Substitutions in an antibody Fv directed at citrate lyase acyl carrier protein

The target is citrate lyase acyl carrier protein from Bacillota: MELQDKAQAGTIESSDVRVTVEPADDRQIQVDSTVYAQFGEAIEATIEEVLDQLEVDGIKLYADDHGALDCTIRSRVQTAIFRSVKQSEGLPWGTKL

The starting antibody Fv is: VH: QVQLQESGPGLVKPSETLSLTCTVSGFSDSYYEIHWVRQAPGKGLEWLGVILSSGITGYNTPFTSRLTISVDTSKNQFSLKLSSVTAADTAVYYCARHDFSSDLHWGQGTLVTVSS VL: EIVLTQSPDFQSVTPKEKVTITCRASQSVLFNLHWYQQKPDQSPKLLIKHASTLESGIPSRFSGSGSGTDFTLTINSLEAEDAATYYCQQMFTPPLTFGQGTKLEIK

This is the structural model for those sequences.
Amino acid sequence: MELQDKAQAGTIESSDVRVTVEPADDRQIQVDSTVYAQFGEAIEATIEEVLDQLEVDGIKLYADDHGALDCTIRSRVQTAIFRSVKQSEGLPWGTKL
Amino acid sequence: QVQLQESGPGLVKPSETLSLTCTVSGFSDSYYEIHWVRQAPGKGLEWLGVILSSGITGYNTPFTSRLTISVDTSKNQFSLKLSSVTAADTAVYYCARHDFSSDLHWGQGTLVTVSS
Amino acid sequence: EIVLTQSPDFQSVTPKEKVTITCRASQSVLFNLHWYQQKPDQSPKLLIKHASTLESGIPSRFSGSGSGTDFTLTINSLEAEDAATYYCQQMFTPPLTFGQGTKLEIK
């Protein structure tokens, strides 16, 4: 997938993660987290896994985590990416963002 | 090898507090989530809530007023307390560990019967 | 909350046949859907993660497909040991929810 515009998903509220993505020439990932010292590597691994599954290489991604579950991190990254690629009607997976 | 074992009383009286412990062993990383799931006899699976190894918790909406999930990191023990129980709370209770590999490792479950 | 509806509730099947179980979500979960097998008096066992990824140690006769709201678990050539109840589960957003289950029995 190739990102087209800056996009965002999630919030800065407790137990959530705000994910901002934009097009880039390489893969750039930055994570700020209230639990970074304990979980930073795990959060980054989840993000990398989602990028690999979606075949995204040209991305600048910022995650502002406030104690999100792994599943929330994964879903926010996916949603932000789909918003950035501007998939409209007829999404291959039937997804509404 | 990650191993989980639920324990607690098999019988609880109505209006009392159901109290369970999940003992987790064999893990080597600092990130994990402990989920609690129950299954009434002959019924489907119901998610109760979660605690992160940091102590952050999340509860399923119907249980927010009655459920407390906690951790004692010195003993690698996770606790579930469900107050004001009724016969509807009779179920097999499972703890399950989730890590960044997206695997859920389930305990064997423990039956709790709510009866006079 | 996201409701998962499985179909069928029950199916009696002959060994070696292909079996298909469906799961429909009330809203999109993208590909954040998992499949479990549960035999009597046992805990659930993960079969498929993220809609289509086969869990390590699970026989290749199991496969998963779908995304968004419509998902399928397929057992390509049923074996007697596959008699069990099967559940789909979404891990897109809390509260995490399960389908009502599909019971497979051997004829």

All structures and effects described here are computed predictions, unconfirmed by experiment.

The first design changes H:Phe100 to Ile, L:Phe31 to Ser and L:Phe92 to Tyr, and is predicted to weaken binding. (H: and L: mark the heavy and light chains, target residues have no prefix, and each chain is numbered sequentially.) H:Ile100 still meets Ala42 and L:Tyr92 adds a hydrogen bond to Thr79, but L:Ser31 gives up Leu54. The antibody also shifts, parting L:Leu30 from Thr95 and L:Pro94 from Cys71, so lost packing may outweigh the new bond. The starting Fv remains the parent sequence, the best so far and the basis for the next design.

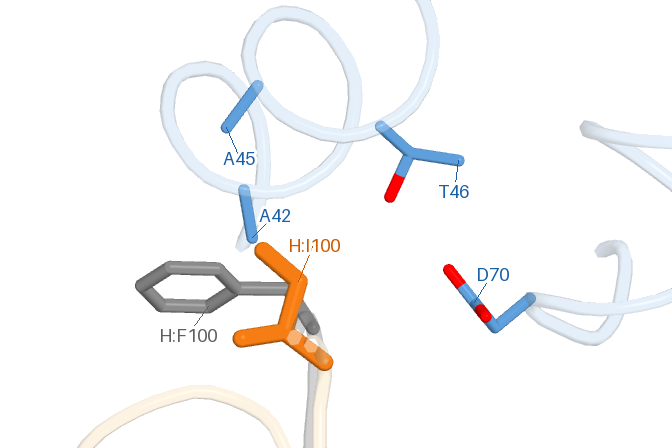
H:Phe100 to Ile near Ala42 and Asp70, with the old side chain gray, the new one orange and target residues blue. Dashes in these pictures mark polar contacts in a single prediction; only those that persist from model to model count as bonds in the text.

Changing H:Glu33 to Asp, L:Phe31 to Pro and L:Leu96 to His is predicted to diminish binding sharply. In the parent sequence, H:Glu33 hydrogen-bonds to the Asp70 backbone, L:Phe31 rests on Leu54 and L:Leu96 grazes Cys71. The shorter aspartate might not reach that backbone, but the new complex is too uncertain to show this.

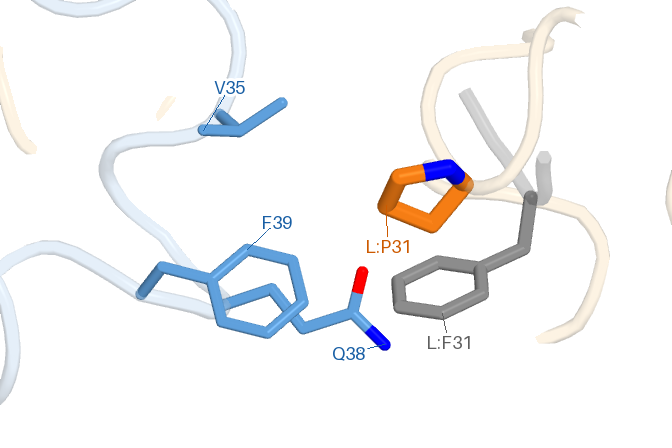
L:Phe31 to Pro with Val35, Gln38 and Phe39, the old binder overlaid on the new pose.

Substituting H:Tyr31 to Trp, H:Ser53 to Met and L:Pro94 to Asn is predicted to weaken binding greatly. H:Tyr31 ordinarily lies against Phe39 and Ala42 and bonds to the Asp70 backbone, while H:Ser53 touches Phe39 and L:Pro94 touches Cys71. Larger side chains may crowd Phe39, although the variant cannot be placed reliably.

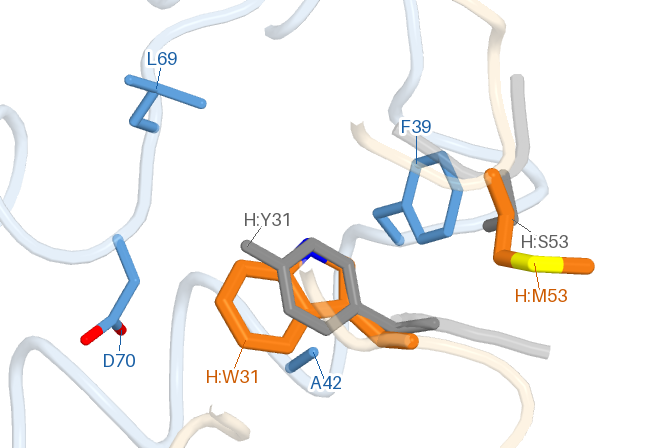
H:Tyr31 to Trp and H:Ser53 to Met, with Phe39, Ala42 and Asp70.

With H:Ser53 to Val and H:Phe100 to Ile, predicted binding is essentially unchanged. Valine keeps the Phe39 contact, and isoleucine extends from Ala42 to Thr46 and Asp70 while its backbone bonds to Arg74. However, H:Ser102 loses its bond to Arg74 and L:Met91 leaves Cys71, perhaps cancelling the gains. Neither substitution is kept.

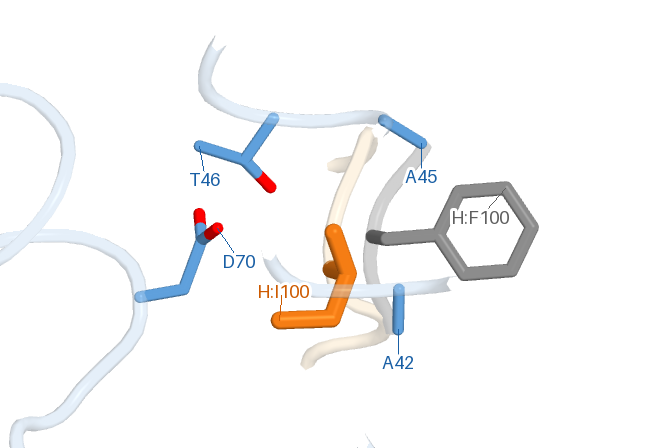
H:Phe100 to Ile beside Ala42, Thr46 and Asp70.

Combining H:Ile56 to Asn, H:Asp99 to Ser and H:Phe100 to Leu is predicted to strengthen binding. In CDR-H3, leucine stays on the helical Ala42, and its backbone takes over the Arg74 hydrogen bond from H:Ser102. Position H:56 remains marginal and H:99 has no stable contact, so the contacts do not clearly explain the gain. This design becomes the parent sequence.

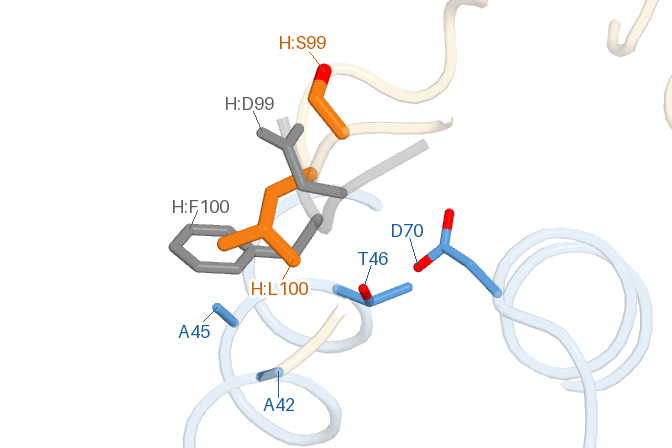
H:Phe100 to Leu and H:Asp99 to Ser, with Ala42, Thr46 and Asp70.

A design carrying H:Tyr31 to Phe, H:Ser53 to Gly and L:Phe92 to Leu is predicted to diminish binding severely. Lacking the hydroxyl, H:Phe31 makes no bond to Asp70 and, like H:Gly53, only brushes Phe39. L:Leu92 still touches Ser75 but loses the backbone hydrogen bond to it. New light-chain contacts with Gln53 appear insufficient to compensate.

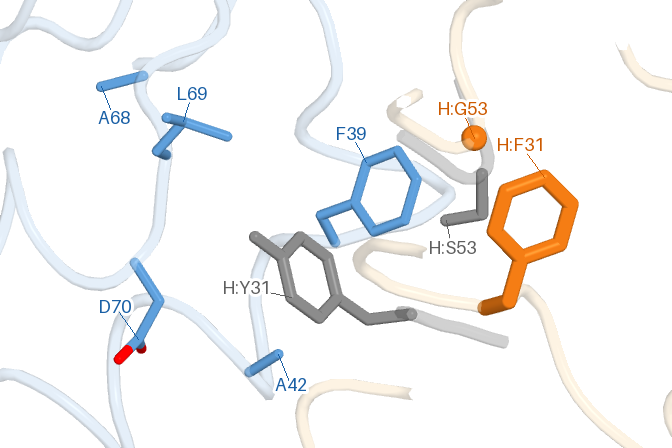
H:Tyr31 to Phe and H:Ser53 to Gly near Phe39, Ala42 and Asp70.

Pairing H:Leu100 to Gly with L:Phe92 to Leu is predicted to weaken binding. Glycine has no side chain to lay against Ala42, and the backbone bond to Arg74 also disappears. L:Leu92 again lacks the Ser75 bond, which both phenylalanine and tyrosine make, suggesting that an aromatic ring helps position this part of CDR-L3.

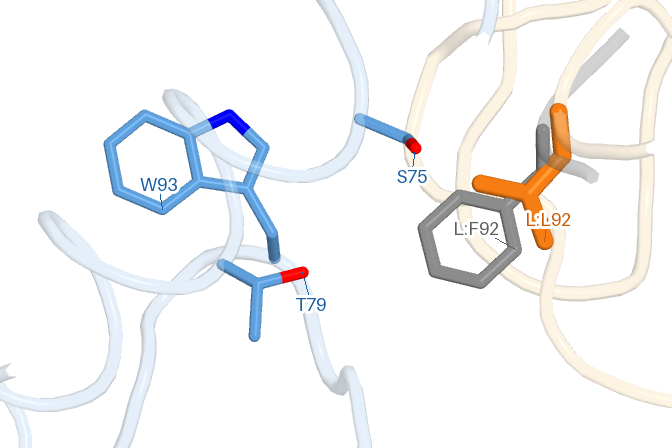
L:Phe92 to Leu beside Ser75, Thr79 and Trp93.

Together, H:Ser30 to Asp, H:Tyr32 to Pro and L:Pro94 to Asn are predicted to weaken binding drastically. Of the original residues, only L:Pro94 has a firm contact, with Cys71. Proline at H:32 could distort the loop between H:Tyr31 and H:Glu33, but no dependable arrangement emerges to test that idea.

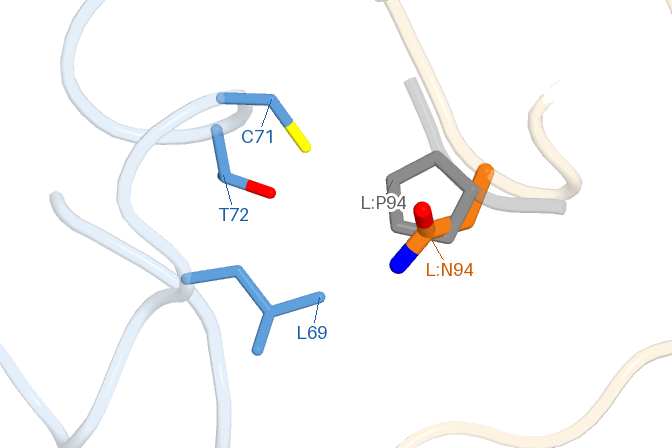
L:Pro94 to Asn with Leu69, Cys71 and Thr72.

The substitutions H:Tyr31 to Gly, L:Phe31 to Leu and L:Pro94 to Glu leave predicted binding about level. H:Gly31 trades the tyrosine's contacts for a backbone-to-backbone bond with Gln38. Position L:31 moves from Leu54 and Phe82 to Gln53 and Trp93, and L:94 from Cys71 to Leu69. The antibody settles differently, adding a bond from H:Ser101 to Glu49, which may help offset the lost tyrosine. The parent sequence stands.

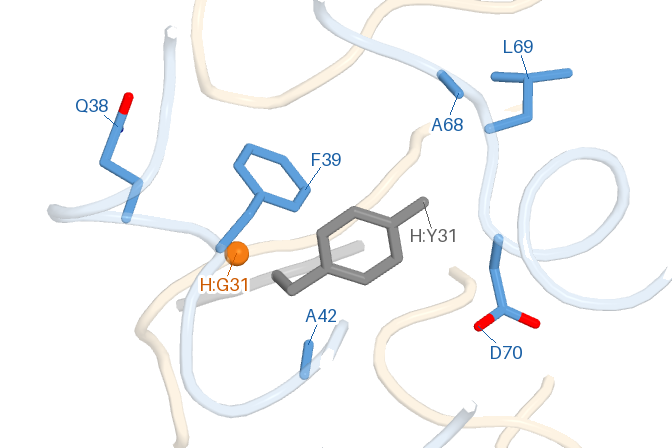
H:Tyr31 to Gly near Gln38, Phe39 and Asp70.

Changing H:Leu52 to Ile, H:Ser54 to Val and H:Gly58 to His, all in CDR-H2, is predicted to boost binding. Histidine reaches Leu69 in a target loop, where glycine offered no lasting contact. Valine stays on Phe39, while isoleucine loosens the hold of H:52 on Leu69. The added ring is a plausible contributor, though it is not tested alone. All three substitutions are carried forward.

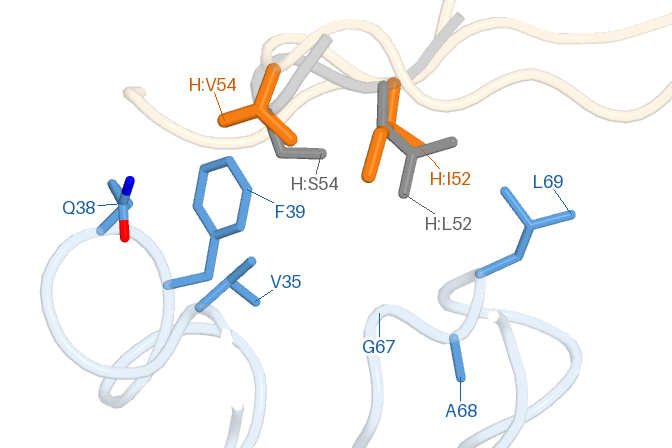
H:Ser54 to Val and H:Leu52 to Ile near Phe39 and Leu69.

Introducing H:His98 to Leu and H:Leu100 to Pro is predicted to diminish binding. H:Leu98 touches Asp70 but cannot reproduce histidine's hydrogen bond, and proline exchanges Ala42 packing for a backbone bond to Arg74. H:Tyr31 also disengages from Asp70. Although H:Ser102 gains bonds to Asp70 and Arg74, a nonpolar side chain probably suits this acidic site poorly.

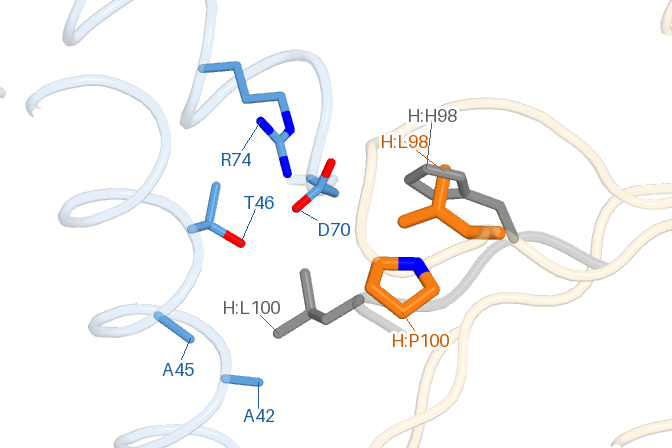
H:Leu100 to Pro and H:His98 to Leu near Ala42, Asp70 and Arg74.

The design with H:Tyr32 to Ile, H:Val54 to Pro and L:Leu30 to Gly is predicted to weaken binding greatly. Glycine removes a side chain that lay against Gln78, Phe82 and Trp93, and proline may reshape the loop facing Phe39. Both explanations are tentative because the modelled placement is unreliable.

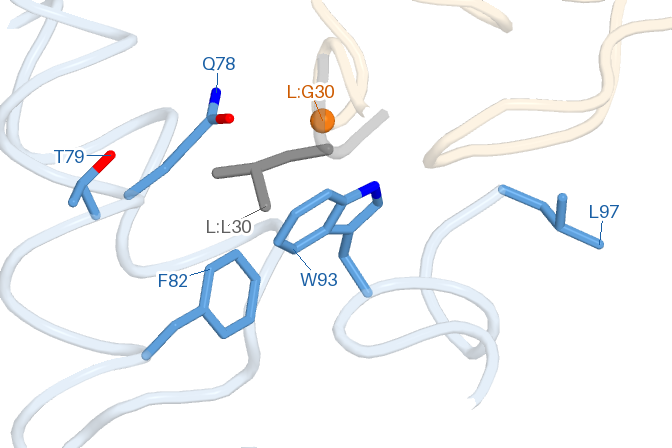
L:Leu30 to Gly with Gln78, Phe82 and Trp93.

The pair H:Val54 to Asp and H:Leu100 to Pro is predicted to strengthen binding. The new residues preserve the contacts with Phe39 and Ala42, respectively, and H:Ile52 now sits firmly against Phe39 and Leu69. Proline may stiffen CDR-H3, but its effect cannot be separated from that of aspartate. Its tolerance here suggests that H:Leu98 was the liability in the earlier pairing. This design is the new parent sequence.

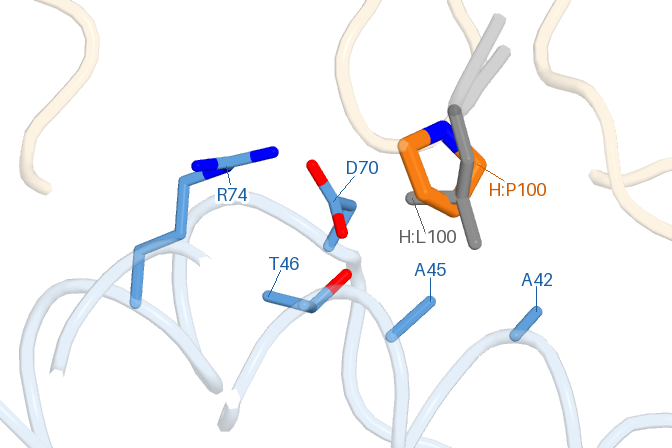
H:Leu100 to Pro beside Ala42, Asp70 and Arg74.

Substituting H:Glu33 to Phe, H:Asp54 to Val and L:Ser28 to Leu is predicted to diminish binding steeply. Phenylalanine lies against Leu69 and Asp70, but neither it nor H:Tyr31 now bonds to the Asp70 backbone. Valine keeps Phe39, and L:28 moves from Lys96 to Trp93. Since valine was accommodated earlier, the lost hydrogen bonds seem the likelier cause.

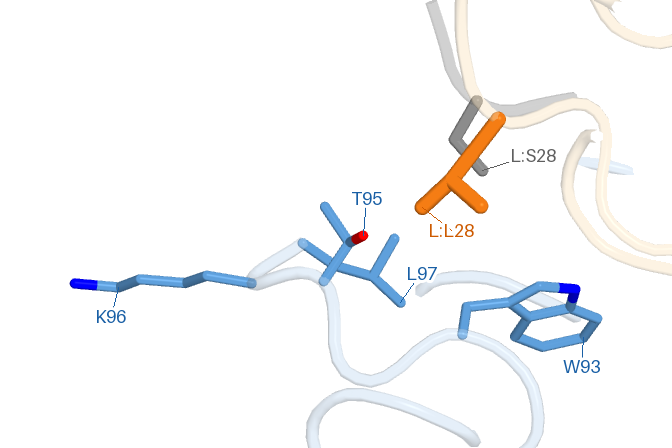
L:Ser28 to Leu near Trp93, Thr95 and Lys96.

Changing H:His58 to Ala and H:Pro100 to Leu is predicted to weaken binding sharply. Alanine no longer reaches Leu69, and H:Glu33 also withdraws from that residue. Leucine retains Ala42, but H:His98 loses its packing against Asp70. The result fits a role for the H:58 ring, although removing proline may contribute.

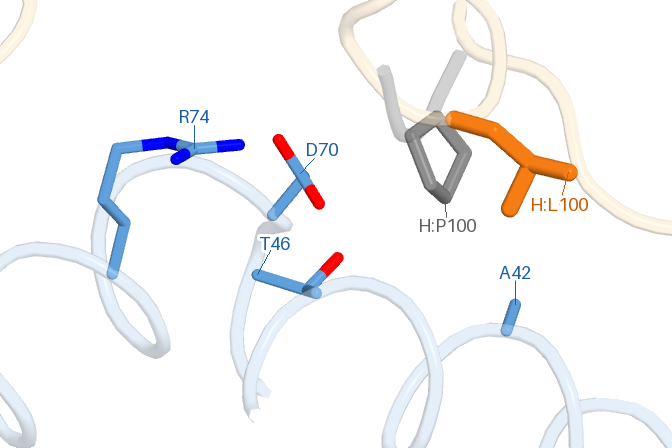
H:Pro100 to Leu beside Ala42, Asp70 and Arg74.

The best design overall carries H:Leu52 to Ile, H:Ser54 to Asp, H:Ile56 to Asn, H:Gly58 to His, H:Asp99 to Ser and H:Phe100 to Pro, with the light chain unchanged. Its interface is modelled with confidence, and it is predicted to bind far more strongly than the starting Fv.

Its sequence is: VH: QVQLQESGPGLVKPSETLSLTCTVSGFSDSYYEIHWVRQAPGKGLEWLGVIISDGNTHYNTPFTSRLTISVDTSKNQFSLKLSSVTAADTAVYYCARHSPSSDLHWGQGTLVTVSS VL: EIVLTQSPDFQSVTPKEKVTITCRASQSVLFNLHWYQQKPDQSPKLLIKHASTLESGIPSRFSGSGSGTDFTLTINSLEAEDAATYYCQQMFTPPLTFGQGTKLEIK

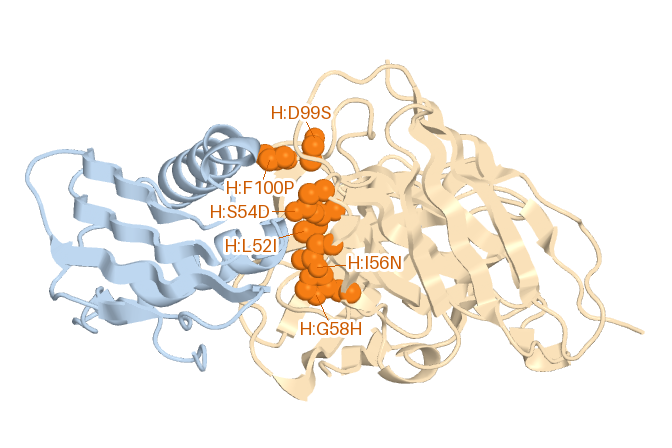
The final complex, with the target pale blue, the binder pale orange and substituted side chains as orange spheres.

The predictions favor a binder that surrounds the Leu69 and Asp70 loop with both packing and polar groups. H:Tyr31 and H:Glu33 hydrogen-bond to the Asp70 backbone, H:His98 also bonds to Asp70, and H:Val50, H:Ile52 and H:His58 supply aliphatic or ring surfaces for Leu69. On the neighboring helix, H:Tyr31, H:Ile52 and H:Asp54 cover Phe39, while H:100 meets Ala42 with a nonpolar side chain, proline in the best design. In the light chain, the favored residues are hydrophobic L:Leu30 and L:Phe31 against Phe82, polar L:Asn32 and L:His50 bonding to Gln78 and Gln53, aromatic L:Phe92 at Ser75, and L:Pro94 at Cys71.

The predictions generally disfavor replacing the polar partners of Asp70 with nonpolar residues, trimming H:58, H:100 or L:30, and placing leucine at L:92, asparagine at L:94 or proline at H:32, H:54 or L:31. Because every design combines substitutions, these preferences for individual positions remain inferences.